# A minibinder against a halobacterial HAD family hydrolase

## The starting design

The starting design is a 63-residue minibinder that lays three helices against a HAD family hydrolase from Halobacteria.

Target sequence: MDSRPSTILFDLDGTLCTYDRPGSAVLSAAFDRLGIDPCFSMHQFHDRYVELLPDCADGFELYERTFAALLEDHGGDPDLAADLTRAFYDERDPGDLEAIEGAESVLPSLATEYRLGLVTNGHPELQRRKLRAIGLSDAFETVVFAGYETAPKPDPEPFDRALSAIDATPDEAVYVGNRPAIDVAGARAAGVRAAWLATGDRRPEPRPDYVLESIRDLERPPW

Starting binder: MTDKQLEKSVGVVYKKFKGTGASYDQIERYIRKLFLPEDADLVYEVLIPVMYREEKKRKRRRR

A model of the two together, with the target as the first chain:
């Protein structure tokens, strides 16, 4: 029988926010803009692009060379690579960040019963910009920028820092995150129960204390 | 991005910056310059603890 926690700590990227246009949608839109049938996938793009990454210092060059190779390999016209790169960049919008479905409604409700904190591996300026973009700048009693203010996750330090700021013990808290090797591992190293927001792989290591299929599961927490 | 593709991407960036003394800001700017935002977030999040452990090893040897 688990005791009810007083505190919930959250990860940010992939847990509370995401991009509304995943790379596959951006690629599809770029093909549409040029009026050509898709001839390779975002999966194939990532495979080829990683091979070229060490040889390029410029993103446009990297994308253009990747597209040229894929167009040639898959029956397209490699002379369209520059146009496809421009279309891809035009469809790509780093400001398309949005809250994960449910986060904007669930967090205010949780705040009436729990103290809320954030522990994120990320640069303070960038992560604050993300919080502003999804309307959660004031949602957390404490925010720890791990890797900058403390050791990064999965080191227990950022969790210890957040707990100290809230005046909670590890057994009074649960951490919600989406990456087992970083979030679940870090929480457990700090003695904090881990709730894993499932991202497809059903065999998380280390094992979480709870599995969430959606942030909306926190409308009725498993604890 | 599949876990295998992510591992490869992290490996390439790690190899580029290992032992260079680059700051996390420099590494993040490199990643954001080359990866889509969602991929950049993943690569950076996984890479940071790897770089942190490497820097701790270097500091211990330099005593």
């Amino acid at each position: 029988m688990d005791s009810r926690p007083s505190t919930i700590l959250f990860d940010l990227d992939g847990t509370l926010c995401t991009y509304d246009r995943p790379g596959s949608a951006v690629l599809s839109a770029a093909f549409d803009r040029l009026g050509i049938d898709p001839c390779f996938s975002m999966h194939q793009f990532h495979d080829r692009y990683v091979e070229l990454l060490p040889d390029c210092a410029d993103g446009f060059e990297l994308y253009e060379r990747t597209f040229a190779a894929l167009l040639e390999d898959h029956g397209g016209d490699p002379d369209l690579a520059a146009d496809l790169t421009r279309a891809f960049y035009d469809e790509r919008d780093p400001g398309d960040l949005e809250a994960i479905e449910g986060a904007e409604s669930v967090l205010p409700s949780l705040a009436t019963e729990y103290r809320l904190g954030l522990v994120t591996n990320g640069h303070p300026e960038l992560q604050r910009r993300k919080l502003r973009a999804i309307g959660l700048s004031d949602a957390f009693e404490t925010v720890v920028f791990a890797g900058y203010e403390t050791a990064p996750k999965p080191d227990p330090e950022p969790f210890d820092r957040a707990l100290s700021a809230i005046d909670a013990t590890p057994d009074e808290a649960v951490y919600v995150g989406n990456r087992p090797a970083i979030d679940v591992a870090g929480a457990r190293a700090a003695g904090v129960r881990a709730a894993w927001l499932a991202t497809g792989d059903r065999r998380p290591e280390p094992r979480p204390d709870y599995v969430l299929e959606s942030i909306r599961d926190l409308e009725r927490p498993p604890w | 991005m599949t876990d295998k593709q992510l591992e490869k991407s992290v490996g390439v960036v790690y190899k580029k910056f290992k032992g260079t003394g680059a700051s996390y800001d420099q590494i993040e700017r490199y990643i954001r310059k080359l990866f889509l935002p969602e991929d950049a977030d993943l690569v950076y999040e996984v890479l940071i603890p790897v770089m942190y452990r490497e820097e701790k090893k270097r500091k211990r040897r330099r005593r």

Helix 1 lies along the target's His46, Asp47 and Leu53, while helix 2 passes its His123 and Tyr148. The loop between helices 2 and 3 meets a hydrophobic patch that includes target Tyr49 and Phe88. Helix 3 runs from target Tyr19 to Pro152, crossing a charged site formed by Asp11, Asp13, Lys153 and Asp183.

All structures, and every verdict on whether binding rises, falls or holds, come from computation rather than measurement. Each mutant carries changes to the binder and is compared with the running best, initially the starting design.

## Helix 3 and its neighbours

With p.Leu42Lys, the modelled interaction is essentially unchanged. Either side chain at this helix 3 position only grazes target Arg179. A salt bridge appears between binder Lys56 and target Asp155 without evident benefit, and the change is not kept.

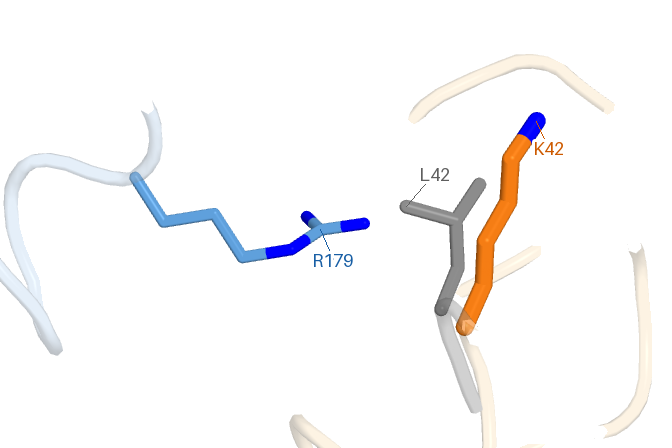
The p.Leu42Lys change beside target Arg179, with the old side chain gray, the new one orange and target residues blue, as in all close-ups. Dashes in these pictures mark polar contacts in a single prediction; the text goes by what most predictions agree on, which may be fewer bonds.

Combining p.Glu28Ile and p.Glu45Arg weakens the modelled interaction. In helix 2, residue 28 trades target His123 for Leu126. In helix 3, Arg45 reaches target Asp13 but gives up glutamate's salt bridge to Lys153 and sits near the like-charged Arg179. The charge reversal may be costly, although binder Tyr44 also loses its hold on target Tyr148.

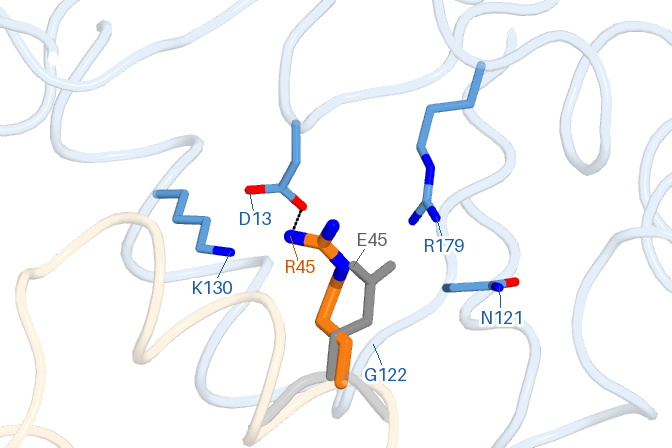
The p.Glu45Arg change near target Asp13 and Arg179, with the old binder laid onto the new pose.

The mutant carrying p.Phe35Tyr, p.Asp39Lys and p.Glu45Ser also has a weaker modelled interaction. The loop's Tyr35 stays against target Tyr49 but leaves Leu53, and Lys39 lacks aspartate's hydrogen bond to target His46. Ser45, short and neutral, cannot bridge to target Lys153. Any of these losses could contribute.

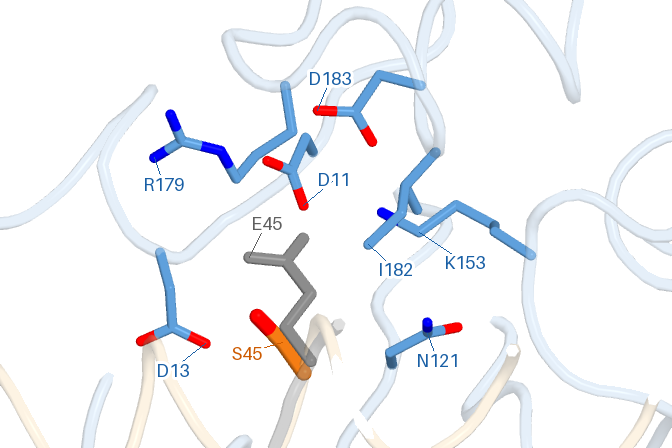
The p.Glu45Ser change among target Asp11, Asp13, Lys153 and Asp183.

## Around the central loop

Together, p.Val12Ile, p.Leu34Arg and p.Ile48Gln make the modelled interaction stronger. In helix 1, the larger Ile12 adds target Val50 to its contacts with Leu53 and Pro54. Arg34, ending helix 2, retains leucine's contact with target Leu53 and Leu62, hydrogen-bonds to the Ala57 backbone, and bonds through its own backbone to Tyr49 and Tyr63. Gln48 in helix 3 stays beside target Pro152 and adds a bond to the Asn121 backbone. The credit cannot be divided, and all three enter the running best.

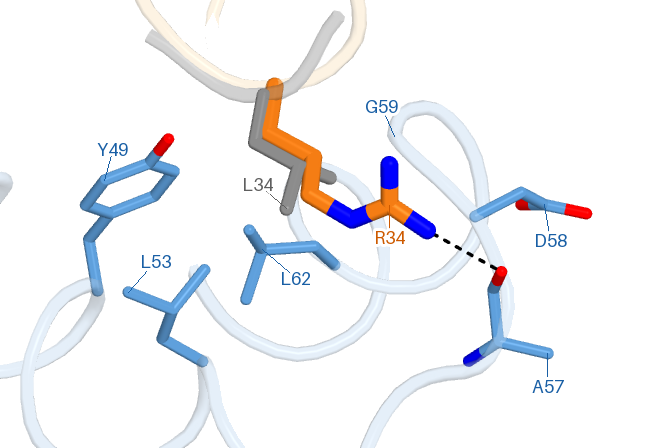
The p.Leu34Arg change beside target Leu53, Ala57 and Leu62.

The modelled interaction strengthens again with p.Phe35Met, which is carried forward. Like phenylalanine, methionine rests against target Tyr49 and Leu53, though the position's backbone bond to Tyr49 disappears. Elsewhere, binder Lys8 pairs with target Glu51, Tyr30 bonds to the target's Leu53 backbone, and Lys33 meets target Asp58. A flexible hydrophobic chain may let this region settle better than a rigid ring does.

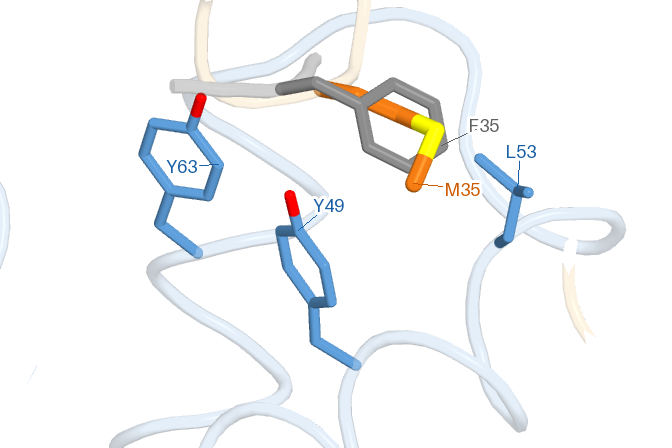
The p.Phe35Met change with target Tyr49, Leu53 and Tyr63.

Pairing p.Arg34Met with p.Asp41Glu gives a weaker modelled interaction. Met34 covers much the same surface as arginine, but its side chain cannot donate hydrogen bonds to the backbone of target Cys56 and Ala57. Glu41 in helix 3 preserves aspartate's links to target Tyr19 and Lys130, making position 34 the likelier cause.

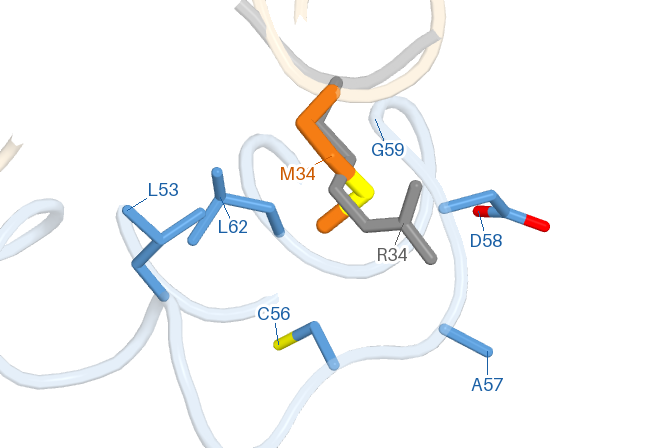
The p.Arg34Met change against target Leu53, Cys56, Ala57 and Asp58.

## Helix 2 and the start of helix 3

Under p.Asp25Tyr, p.Arg32Asn and p.Glu38Arg, the modelled interaction becomes much weaker. In helix 2, Tyr25 gains contact with target His123, while Asn32 largely withdraws from Leu126. Early in helix 3, Arg38 remains at target Tyr19 but cannot reproduce the salt bridge that Glu38 makes with target Arg92 in the running best. That lost pairing is a plausible, unisolated cause.

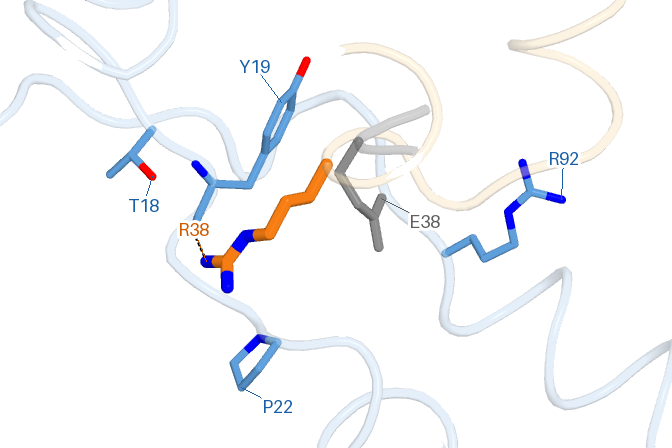
The p.Glu38Arg change near target Tyr19 and Arg92.

On its own, p.Asp25His leaves the modelled interaction about level. Aspartate only brushes target His123 and Tyr148, whereas histidine leans on Tyr148 and bonds to the Gly147 backbone. These added contacts bring no clear advantage, and Asp25 stays.

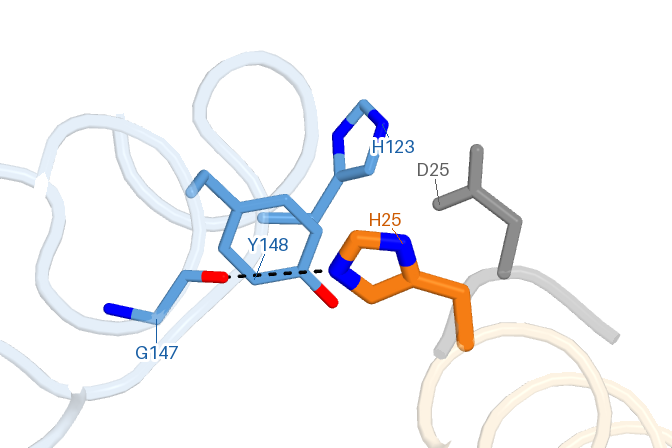
The p.Asp25His change beside target His123, Gly147 and Tyr148.

Introducing p.Lys8Ile and p.Glu38Ile sharply weakens the modelled interaction. Ile8 in helix 1 still touches target Val50, and Ile38 still touches target Tyr19, but the respective salt bridges to Glu51 and Arg92 are gone. Hydrophobic contact alone seems a poor substitute at one or both sites.

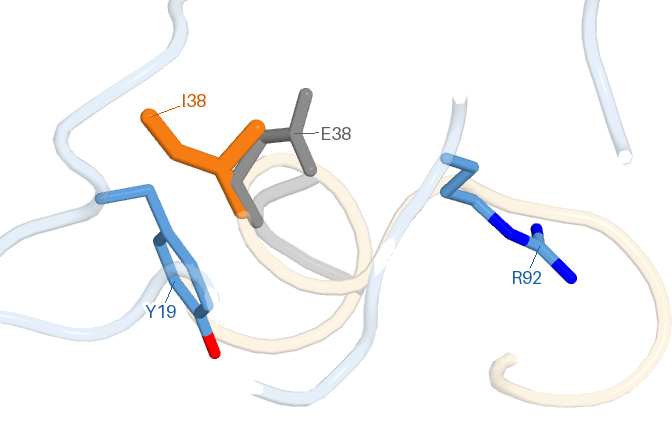
The p.Glu38Ile change with target Tyr19 and Arg92.

With p.Arg34Lys and p.Asp39Tyr, the modelled interaction is far weaker. Lys34 keeps the charge and bonds to the backbone of target Leu53 and Cys56, but loses Ala57 and the link to Tyr63. Tyr39 still bonds to target His46 but drops aspartate's bond to Tyr49. Both changes flank the loop and may disturb its seating.

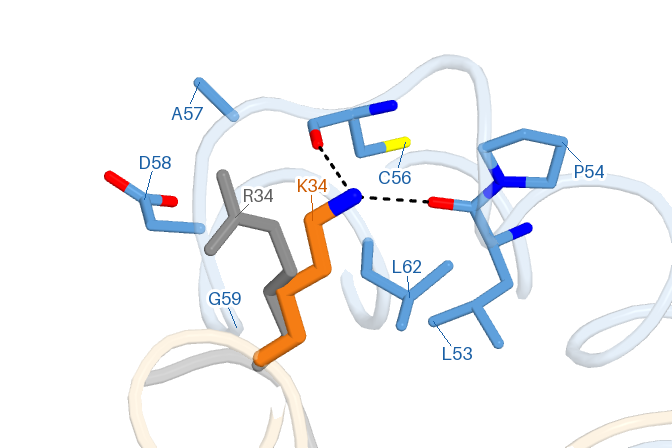
The p.Arg34Lys change near target Leu53, Cys56 and Ala57.

## Helix 1 and the central loop

The modelled interaction grows stronger with p.Ser9Ala and p.Leu47Ile, and both join the running best. In helix 1, Ala9 sits against target Val50, which serine hardly reached; a small, nonpolar, helix-favoring residue plausibly suits that spot. Residue 47 in helix 3 has no persistent target contact in either form, so any contribution is probably indirect. Binder Lys8 loses its bridge to target Glu51, suggesting that this pairing is dispensable.

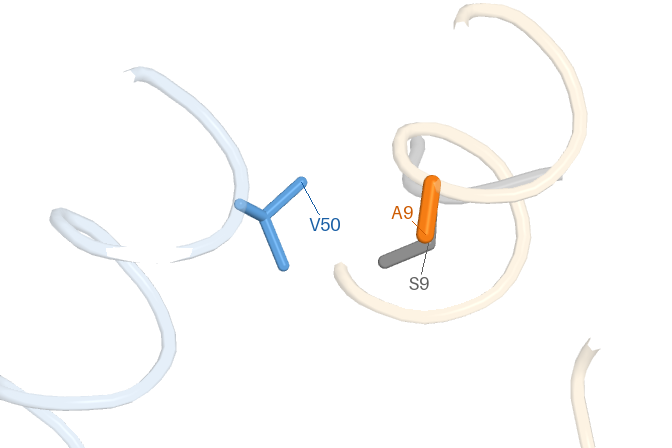
The p.Ser9Ala change facing target Val50.

The combination of p.Met1Val, p.Arg34Glu and p.Asp41Gly leaves the modelled interaction much weaker. No reliable binding arrangement emerges, so new contacts cannot be described. Previously, Met1 touched target His46, Arg34 lay against target Asp58, and Asp41 held target Tyr19 and Lys130. Glutamate could be repelled by Asp58, while glycine removes a charged side chain and may loosen helix 3.

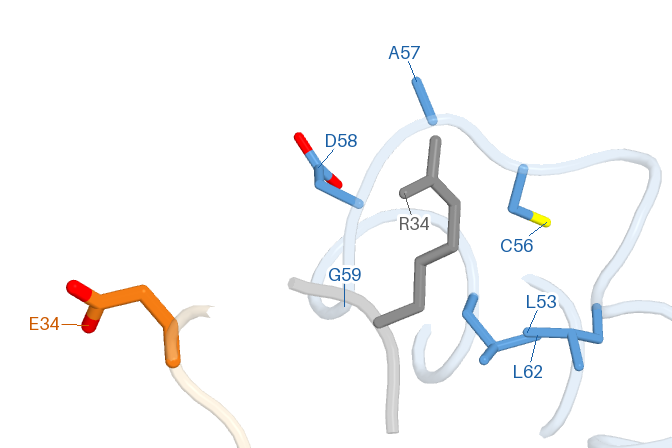
The p.Arg34Glu change near target Cys56, Ala57 and Asp58, with the mutant laid onto the earlier design's pose.

When p.Arg34Lys accompanies p.Leu36Ala, the modelled interaction weakens. Lysine again misses target Ala57 and Tyr63. In the loop, Ala36 keeps a backbone bond to target Tyr63 but is too small to reproduce leucine's packing against Tyr49, Tyr63 and Phe88. Either loss could matter.

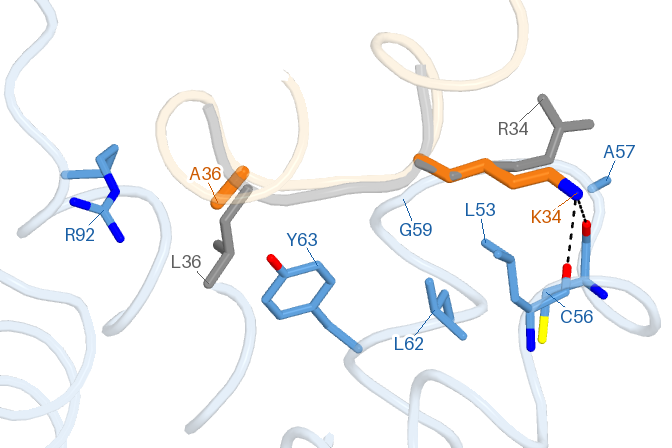
The p.Arg34Lys and p.Leu36Ala changes with target Leu53, Ala57 and Tyr63.

The change p.Gln5His makes little difference to the modelled interaction. Histidine retains this helix 1 position's contact with target His46 and hydrogen bond to Asp47, and rests against His43 instead of bonding to it. The exchange appears even, and Gln5 remains.

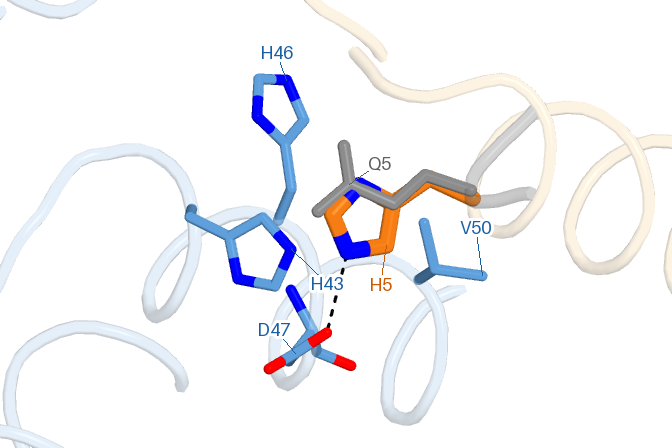
The p.Gln5His change among target His43, His46 and Asp47.

## Along helix 3 and its flanks

A weaker modelled interaction follows p.Lys8Phe, p.Tyr24Glu and p.Tyr52Phe. Phe8 adds target Glu51 to its Val50 contact, and Phe52, further along helix 3, meets target Ala151 and Pro152 just as tyrosine did. Glu24 in helix 2, however, scarcely reaches target Gly147 and Tyr148. Losing that ring contact is one reasonable explanation, though binder Gln48 also loses its bond to target Asn121.

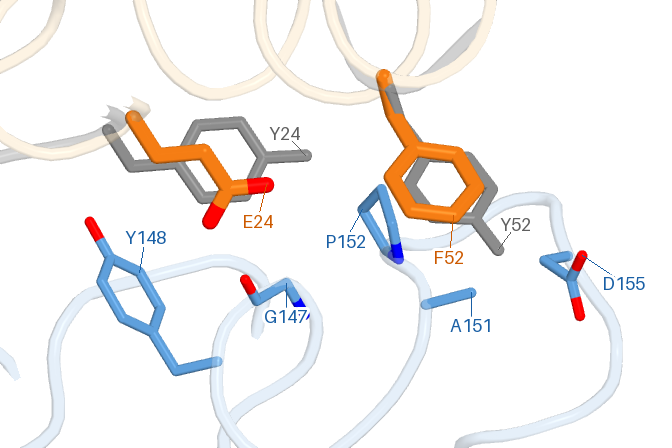
The p.Tyr52Phe and p.Tyr24Glu changes with target Gly147, Tyr148, Ala151 and Pro152.

For p.Met1Gln, p.Glu45Leu and p.Tyr52Phe together, the modelled interaction is markedly weaker. Gln1 stays at target His46 and adds a bond to Tyr49, while Phe52 again keeps its contacts. Leu45 touches target Ile182 but forfeits the Lys153 salt bridge, and a hydrophobic side chain probably fits poorly among so many charges.

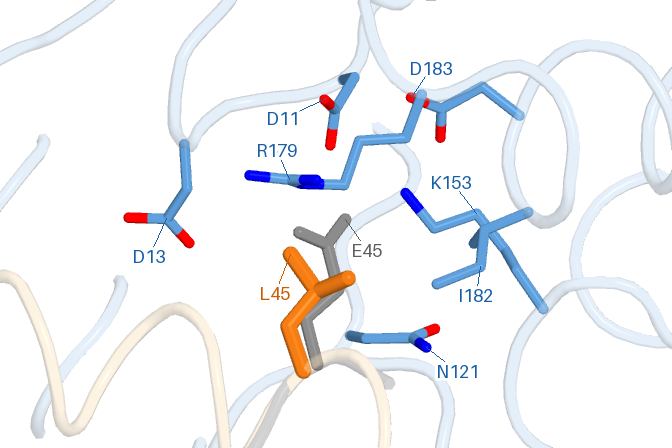
The p.Glu45Leu change among target Asp11, Lys153, Ile182 and Asp183.

By itself, p.Glu45Asn weakens the modelled interaction. Asparagine removes the negative charge near target Asp11 and Asp183, but loses the Lys153 salt bridge and the backbone bond to Asn121. This isolated change suggests that glutamate's contacts outweigh the nearby repulsion, consistent with the arginine, serine and leucine mutants.

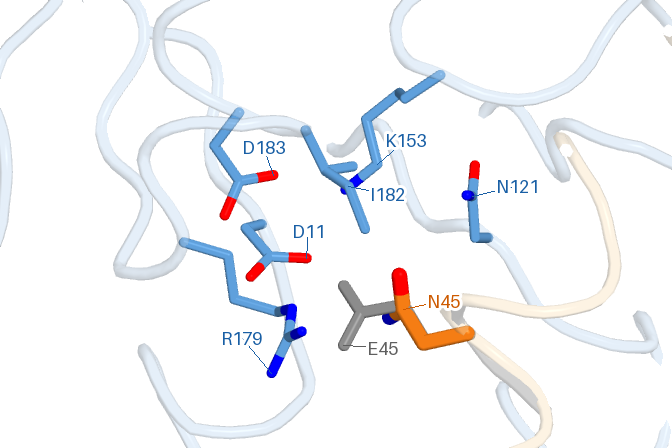
The p.Glu45Asn change near target Asn121, Lys153 and Asp183.

The modelled interaction holds roughly steady with p.Pro37Tyr, which is not kept. At the start of helix 3, tyrosine extends proline's contact with target Tyr19 to Arg92 and Pro94. Meanwhile, binder Arg34 loses its backbone bond to target Tyr63 and Leu36 parts from target Tyr49, perhaps cancelling the gain.

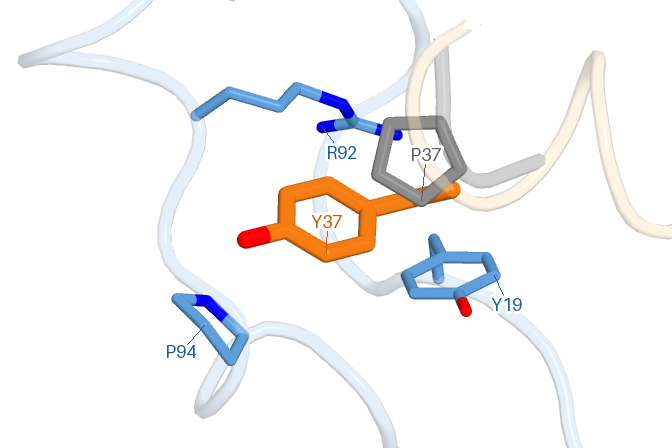
The p.Pro37Tyr change beside target Tyr19, Arg92 and Pro94.

## The final design

The best design overall carries p.Ser9Ala, p.Val12Ile, p.Leu34Arg, p.Phe35Met, p.Leu47Ile and p.Ile48Gln. Its modelled interaction is far stronger than that of the starting design, and its interface is predicted with confidence.

Final binder: MTDKQLEKAVGIVYKKFKGTGASYDQIERYIRKRMLPEDADLVYEVIQPVMYREEKKRKRRRR

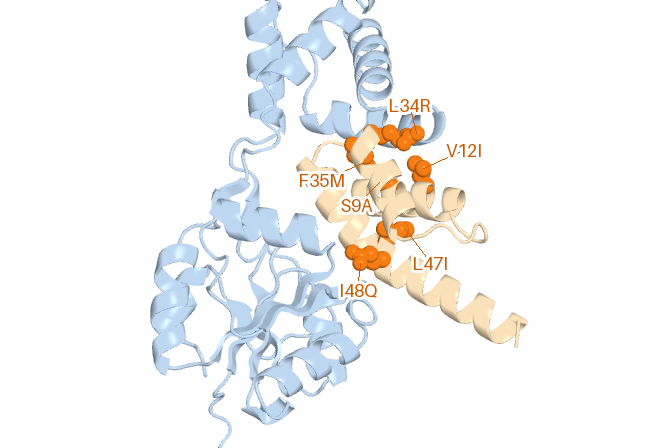
The whole final complex, with the target pale blue, the binder pale orange and side chains that differ from the start as orange spheres.

## What this target wants from a binder

The predictions favor hydrophobic contact along target Tyr49, Val50 and Leu53, supplied by binder Ala9, Ile12 and Met35, with Leu36 reaching target Tyr63 and Phe88. Beside this patch they favor arginine at binder position 34, which both packs and hydrogen-bonds to the target's Cys56–Ala57 backbone. Every mutant replacing it fares worse, although each carries other changes.

Along helix 3, they favor Glu45 for target Lys153 and probably Glu38 for target Arg92. The best design also uses Asp39 for target His46 and Tyr49, Asp41 for target Lys130, Gln48 for the target's Asn121 backbone, and the rings of Tyr24, Tyr44 and Tyr52 against target Tyr148 and Pro152. Only Met35 and Glu45 are supported by changes made singly.

The predictions argue against neutralizing or reversing the charges at binder positions 38 and 45 and, more tentatively, against shrinking Leu36 or removing the Tyr24 ring. Binder positions 5, 25, 37 and 42 tolerate the single changes tried, but extra contacts there or elsewhere do not by themselves ensure stronger predicted binding.